# A helical minibinder on an Atribacteria host attachment protein

The binder covered a largely helical surface of a host attachment protein from an Atribacteria bacterium. Exposed isoleucine and phenylalanine side chains offered nonpolar footholds there, among lysines, arginines and acidic residues. The binder, 63 residues long, lay across them with two helices.

Target sequence: MEKLFGLWVDHEKAIIVSLIDGSHKVTNVESDIEGRFRLKGGSRSNTPWGIQSATSESKRDFRYIKHLNIYFQHIIDLLKDAKQIYIFGPGEAKFELKKKIEKNNILLDKISDIETTDKLTEPQIVAKVKKYFEEE

Starting binder: QSEEEIKELAEEIEILIFMIVALMQEPGNEEEIQNLLREIDALEDQIIAIMEEMKEEEEEHHQ

Predicted complex (target, then binder):
Amino acid sequence: MEKLFGLWVDHEKAIIVSLIDGSHKVTNVESDIEGRFRLKGGSRSNTPWGIQSATSESKRDFRYIKHLNIYFQHIIDLLKDAKQIYIFGPGEAKFELKKKIEKNNILLDKISDIETTDKLTEPQIVAKVKKYFEEE
Amino acid sequence: QSEEEIKELAEEIEILIFMIVALMQEPGNEEEIQNLLREIDALEDQIIAIMEEMKEEEEEHHQ
């Protein structure tokens, strides 16, 4: 049976709720891939003055984009069995995720709603997803 | 041409991202994921170098 998914998403994390035969499962996805895998980049010297002046801004942009791409792709992979997807959250991340789903994935027509909300606790997110997919 | 080279590097990065996400499905792949992230960093550095070369070339022809 295909799954019903609801997720709260911002640029730092996503809380994904799947509904399975009267119960639910919560999966957390974090955007900070470098912190999660304890990359050695944290000891980077802060003294490369002048040599690659244009490149320091570009490297920061690429790092941010890389993190977002991995983060969104990870979310999409977790949604691969979806029958319906309900997306909500406080900022632009939900719209950016929607664009990536529509551009590169077979989940195109599975997004049933996208809603702006404030920050929510995990219990509030679970309740919101259950309410959305439960008729009531 | 430089634009084609950037496109090829970007495509390779996309493949590496897909591999990272696949490896994230199971625990125990942390070192391999770290290696792939370092490969992406190296490819991004190459793209940046090409973009800087293109910018210098353009400035020389705008005189």

Every structure and binding effect described here was computed, not measured. Each step made replacements in the parent, the best design up to that point, and was compared with it.

## The edges of the binding face

Step 1, Q1S+Q25I+Q34M, ranked higher and became the parent. Binder Q34 had hydrogen-bonded to the backbone of target F37 and touched target L39; methionine instead rested against F37, a plausible partner for its flexible, nonpolar chain. Binder L37 shifted from target L39 to E34. Q25I gave up a hydrogen bond to target D77, and position 1 made no lasting contact either way. No single replacement could be credited.

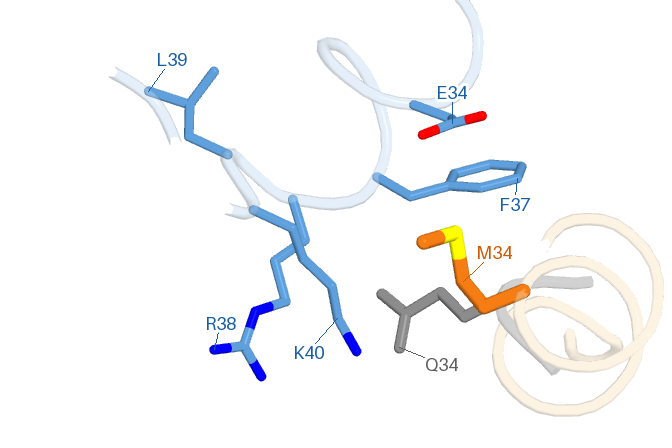
Q34M near target E34, F37 and L39, with the old side chain gray, the new one orange and target residues blue. Dashes in these pictures mark polar contacts in a single prediction; only those that persist from model to model count as bonds in the text.

Step 2, I20L+E30V+D45H, brought a large predicted loss. In the parent, binder I20 lay against target I70, binder E30 against target F37, and binder D45 formed a salt bridge with target K59. Histidine removed that negative charge, but the variant could not be placed reliably on the target, so the cause stayed open.

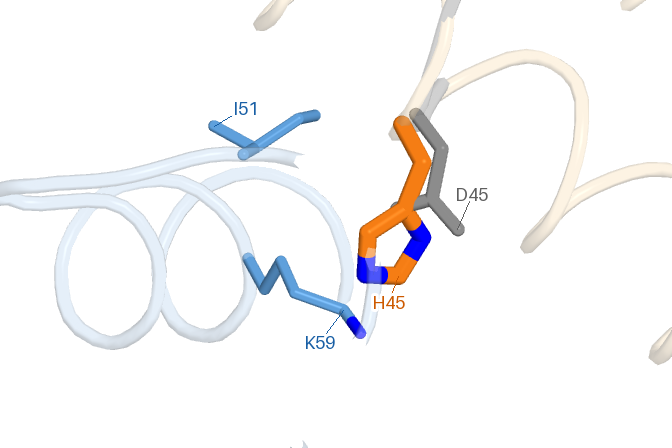
D45H laid onto the parent's pose, beside target I51 and K59.

With F18H+E26Q in step 3, predicted binding was stronger, and both replacements were kept. Binder H18 leaned on target Q73 as phenylalanine had, and a more polar ring may have suited that amide neighbour. Position 26 had no persistent contact before or after, so the contacts alone did not explain the gain.

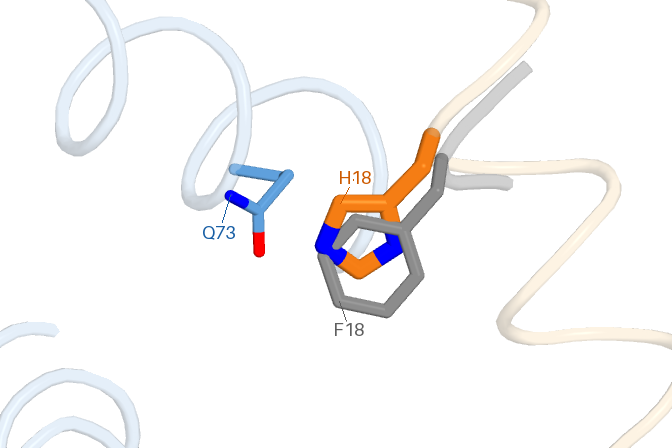
F18H beside target Q73.

## Around target I70 and H74

I17L+L37M, step 4, ranked far lower. Binder I17 had fitted against target N69, I70 and Q73, and binder L37 against target I33, E34 and K66. Both replacements stayed hydrophobic, yet no dependable binding mode emerged, suggesting that shape mattered in at least one of these places.

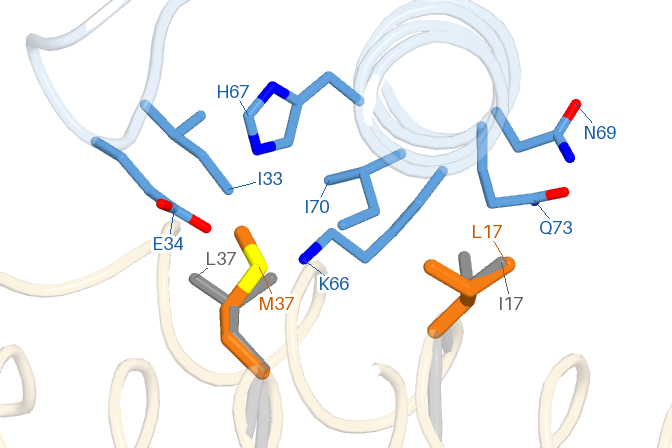
L37M and I17L laid onto the parent's pose, among target I33, E34, K66, N69, I70 and Q73.

Predicted binding was much weaker in step 5, E14D+E44R, with the binder's placement uncertain. Binder E14 had paired with target K100, and binder E44 had lain along target F62. Aspartate shortened the first side chain but kept its charge. Arginine reversed the charge of the second near target K59, R63 and K66, making repulsion a reasonable suspicion.

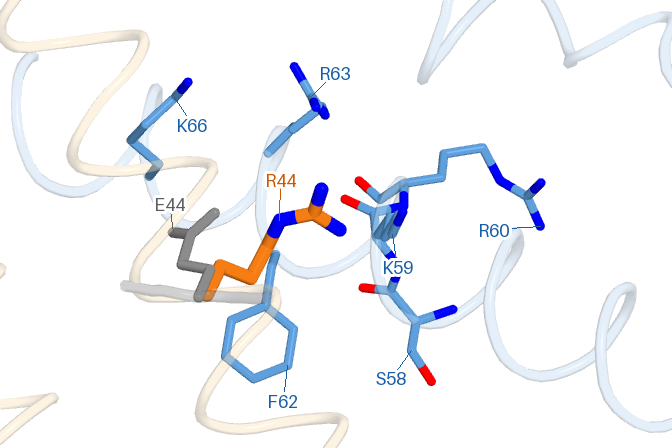
E44R laid onto the parent's pose, near target K59, F62, R63 and K66.

Step 6 combined E14M+M24Q+L37K for a large predicted loss and no convincing complex. It removed the acid that paired with target K100, made the side chain against target H74 polar, and put a positive charge where binder L37 had touched target I33 and K66. Either of the last two changes could have spoiled nonpolar packing.

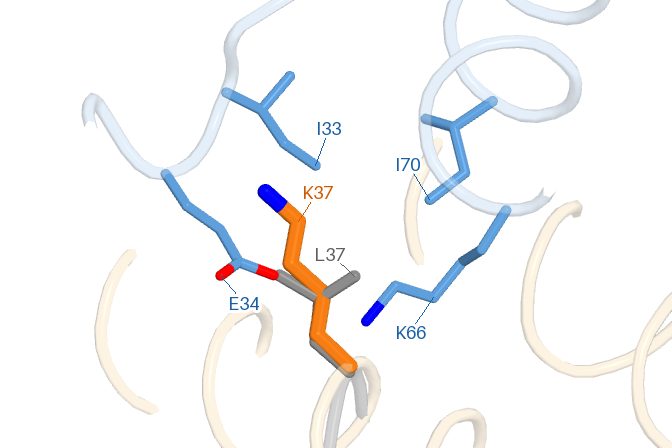
L37K laid onto the parent's pose, near target I33, E34, K66 and I70.

Step 7, E14R+M24A, also ranked far lower and lacked a well-defined position. Arginine set a like charge near target K100, while alanine removed most of the side chain that had reached target H74. Repulsion, lost packing or both may have been responsible.

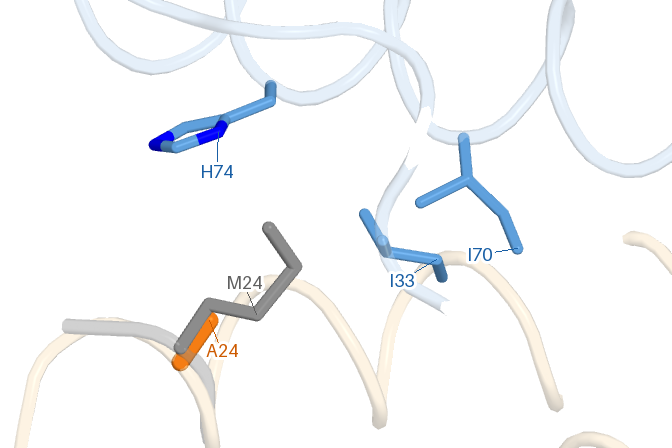
M24A laid onto the parent's pose, near target I33, I70 and H74.

## The basic patch and its nonpolar neighbours

For D41Q+M51N+E52A in step 8, predicted binding was far weaker and the docking unresolved. Binder D41 had formed a salt bridge with target K66, which neutral glutamine could not reproduce. That seemed the likeliest cost, since binder M51 only grazed target F62 and binder E52 had no regular partner.

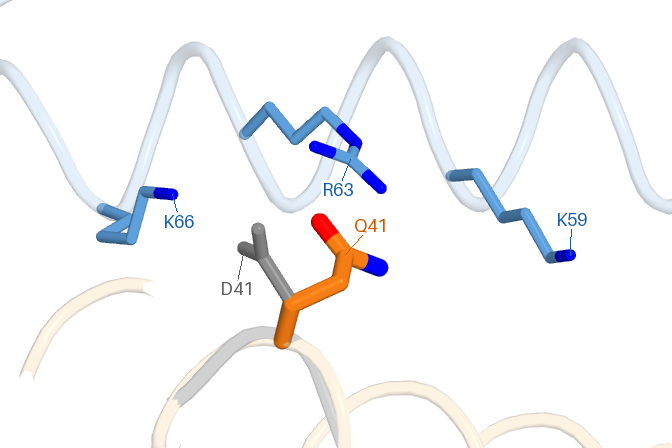
D41Q laid onto the parent's pose, facing target K59, R63 and K66.

A large predicted loss followed M24T+I47F in step 9. Short, polar threonine replaced the methionine against target H74, and a bulky ring replaced the isoleucine against target F62. Too little reach at one site or crowding at the other was plausible, but no trustworthy arrangement distinguished them.

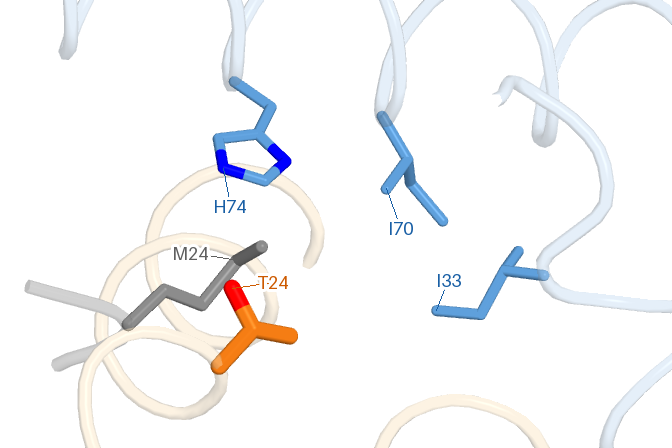
M24T with target I33, I70 and H74.

Step 10, D41N+D45P, ranked far lower, without a settled binding mode. It neutralized the binder aspartates that had paired with target K66 and K59, respectively. Proline, lacking a backbone amide hydrogen, may also have disturbed the second helix.

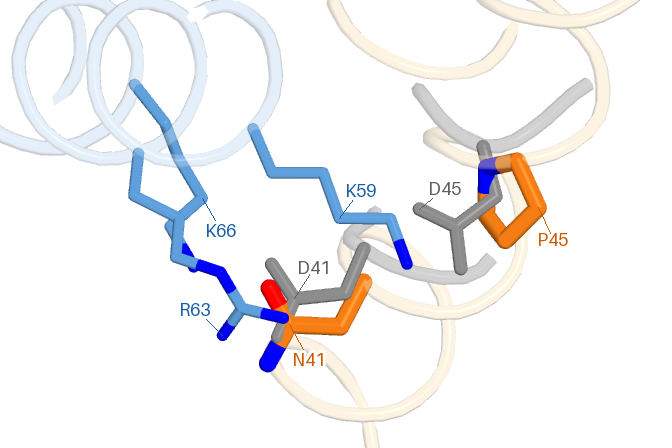
D41N and D45P laid onto the parent's pose, opposite target K59, R63 and K66.

I20T+V21Q+D45W made predicted binding much weaker in step 11. Binder I20 had touched target I70, and binder V21 had nestled among target Q73, H74 and D77. Glutamine may have been too long for the valine's site, while tryptophan removed the charge paired with target K59. The variant's position was too uncertain to test either idea.

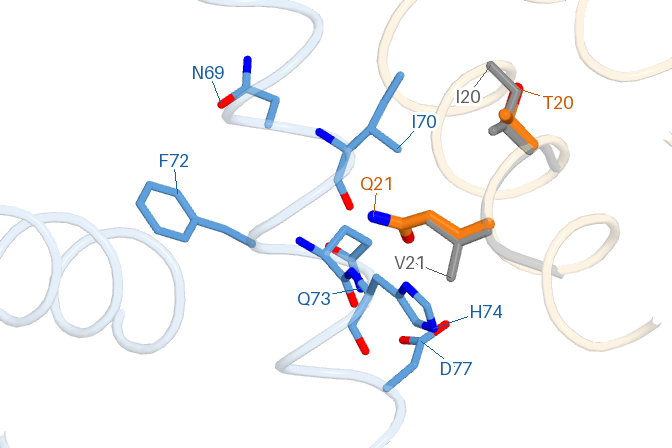
V21Q and I20T laid onto the parent's pose, near target I70, Q73, H74 and D77.

Step 12 paired I17L+E44R and gave a large predicted loss, again with no reliable placement. It altered the branching against target N69, I70 and Q73 and reversed the charge beside target F62. Each replacement had already appeared in a much lower-ranked variant, which cast suspicion on both without isolating either.

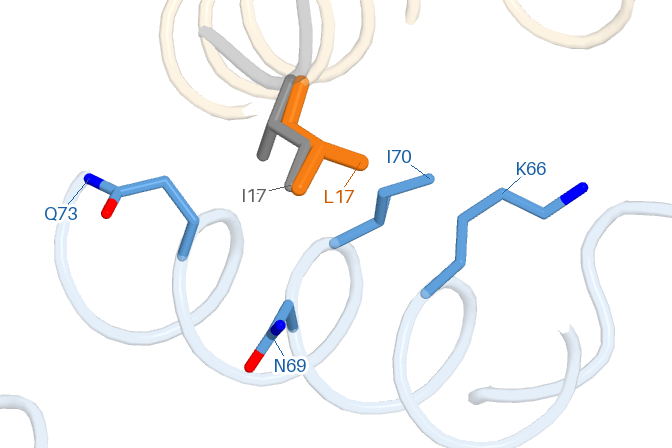
I17L laid onto the parent's pose, near target K66, N69, I70 and Q73.

## Packing along both helices

In step 13, E14D+I20T ranked higher and was carried forward. Binder D14 lost the salt bridge to target K100, and binder T20 only brushed target I70. However, binder V21 and M24 now reached I70, and binder E44 gained a salt bridge with target R63. Binder I17 lost touch with target Q73, and binder D45 with target K59. The smaller threonine may have let the helix settle differently. Both replacements had appeared in large losses, in steps 5 and 11, which now pointed toward their companions there.

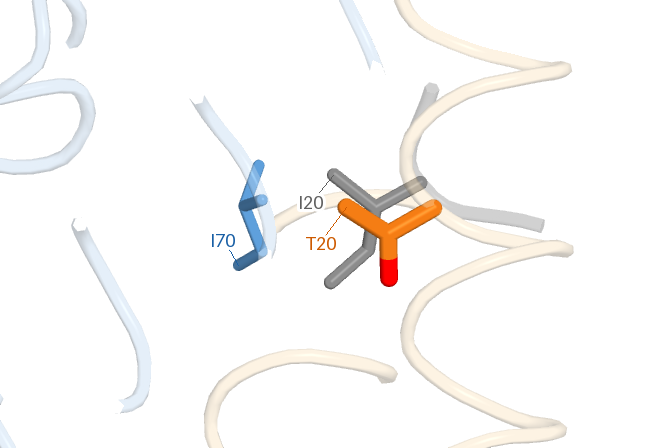
I20T beside target I70.

Step 14, M24L+P27G+M51I, produced a predicted gain and became the parent. Binder L24 kept methionine's contacts with target I33 and H74 but released I70, against which binder T20 now sat more fully. Binder I25 gained target H74 and L78. Binder I51 had less contact with target F62 than methionine had, and loop position 27 still had no steady contact. Leucine preserved nonpolar bulk and glycine may have eased the turn, though their contributions were not separated.

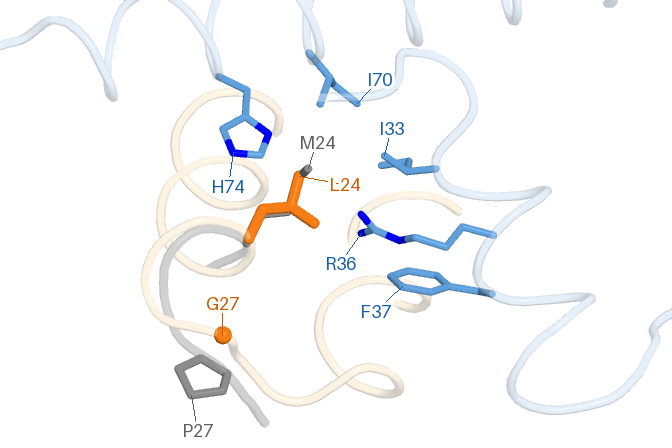
M24L and P27G, with target I33, F37, I70 and H74.

Predicted binding was far weaker with M34K+E44Q in step 15, and the complex was poorly defined. Lysine put a charge where binder M34 had lain against target E34 and F37. Glutamine kept the size of binder E44, which rested on target F62, but could not preserve its salt bridge with target R63.

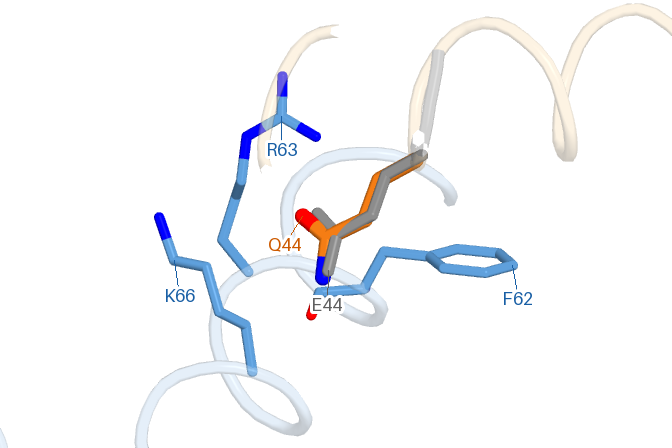
E44Q laid onto the parent's pose, near target F62, R63 and K66.

Step 16, E30F+M34I+I40M, ranked far lower and yielded no credible placement. Binder E30 and M34 had both touched target F37, and binder I40 had lain along target K66. All the new side chains were nonpolar, so hydrophobicity alone appeared insufficient; their shapes may have fitted poorly.

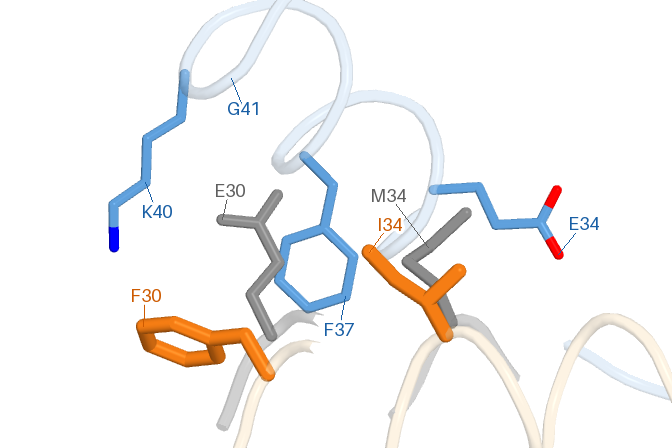
M34I and E30F laid onto the parent's pose, near target E34, F37 and K40.

## The whole interface

The best design came from step 14 and retained the replacements of steps 1, 3, 13 and 14. It ranked far higher than the start, with a confidently modelled interface.

Final binder: SSEEEIKELAEEIDILIHMTVALLIQGGNEEEIMNLLREIDALEDQIIAIIEEMKEEEEEHHQ

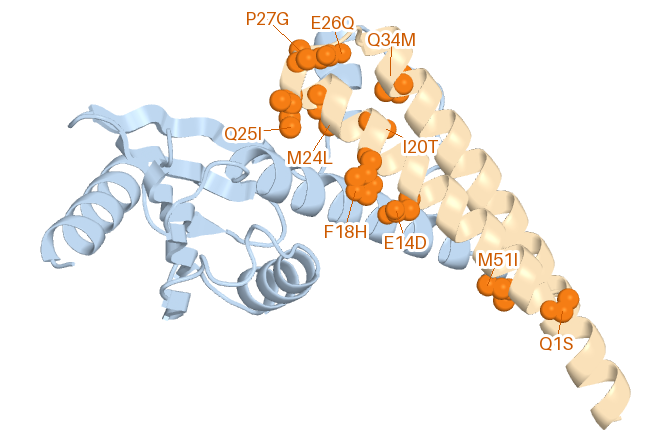
The final complex, with the target pale blue, the binder pale orange and side chains that differ from the start as orange spheres.

On the first helix, the predictions favored compact nonpolar side chains: binder I17 and V21 over target I70 and Q73, and binder L24 and I25 around target H74. More polar residues were accommodated at binder H18 and T20, while the salt bridge to target K100 proved dispensable.

On the second helix, they favored binder E30, I33 and M34 around target F37, binder L37 and I40 along target K66, and binder I47 and I48 against target F62. Acids suited the basic patch: binder D41, E44 and D45 all paired with target R63, and D41 also with target K66, despite lying near the like charge of target E34.

Because replacements always came in groups, the cautions remained inferences. The predictions argued against neutralizing or reversing those acids, placing proline within the helix, making binder positions 21, 24 or 37 polar, or assuming that one hydrophobic shape could stand in for another.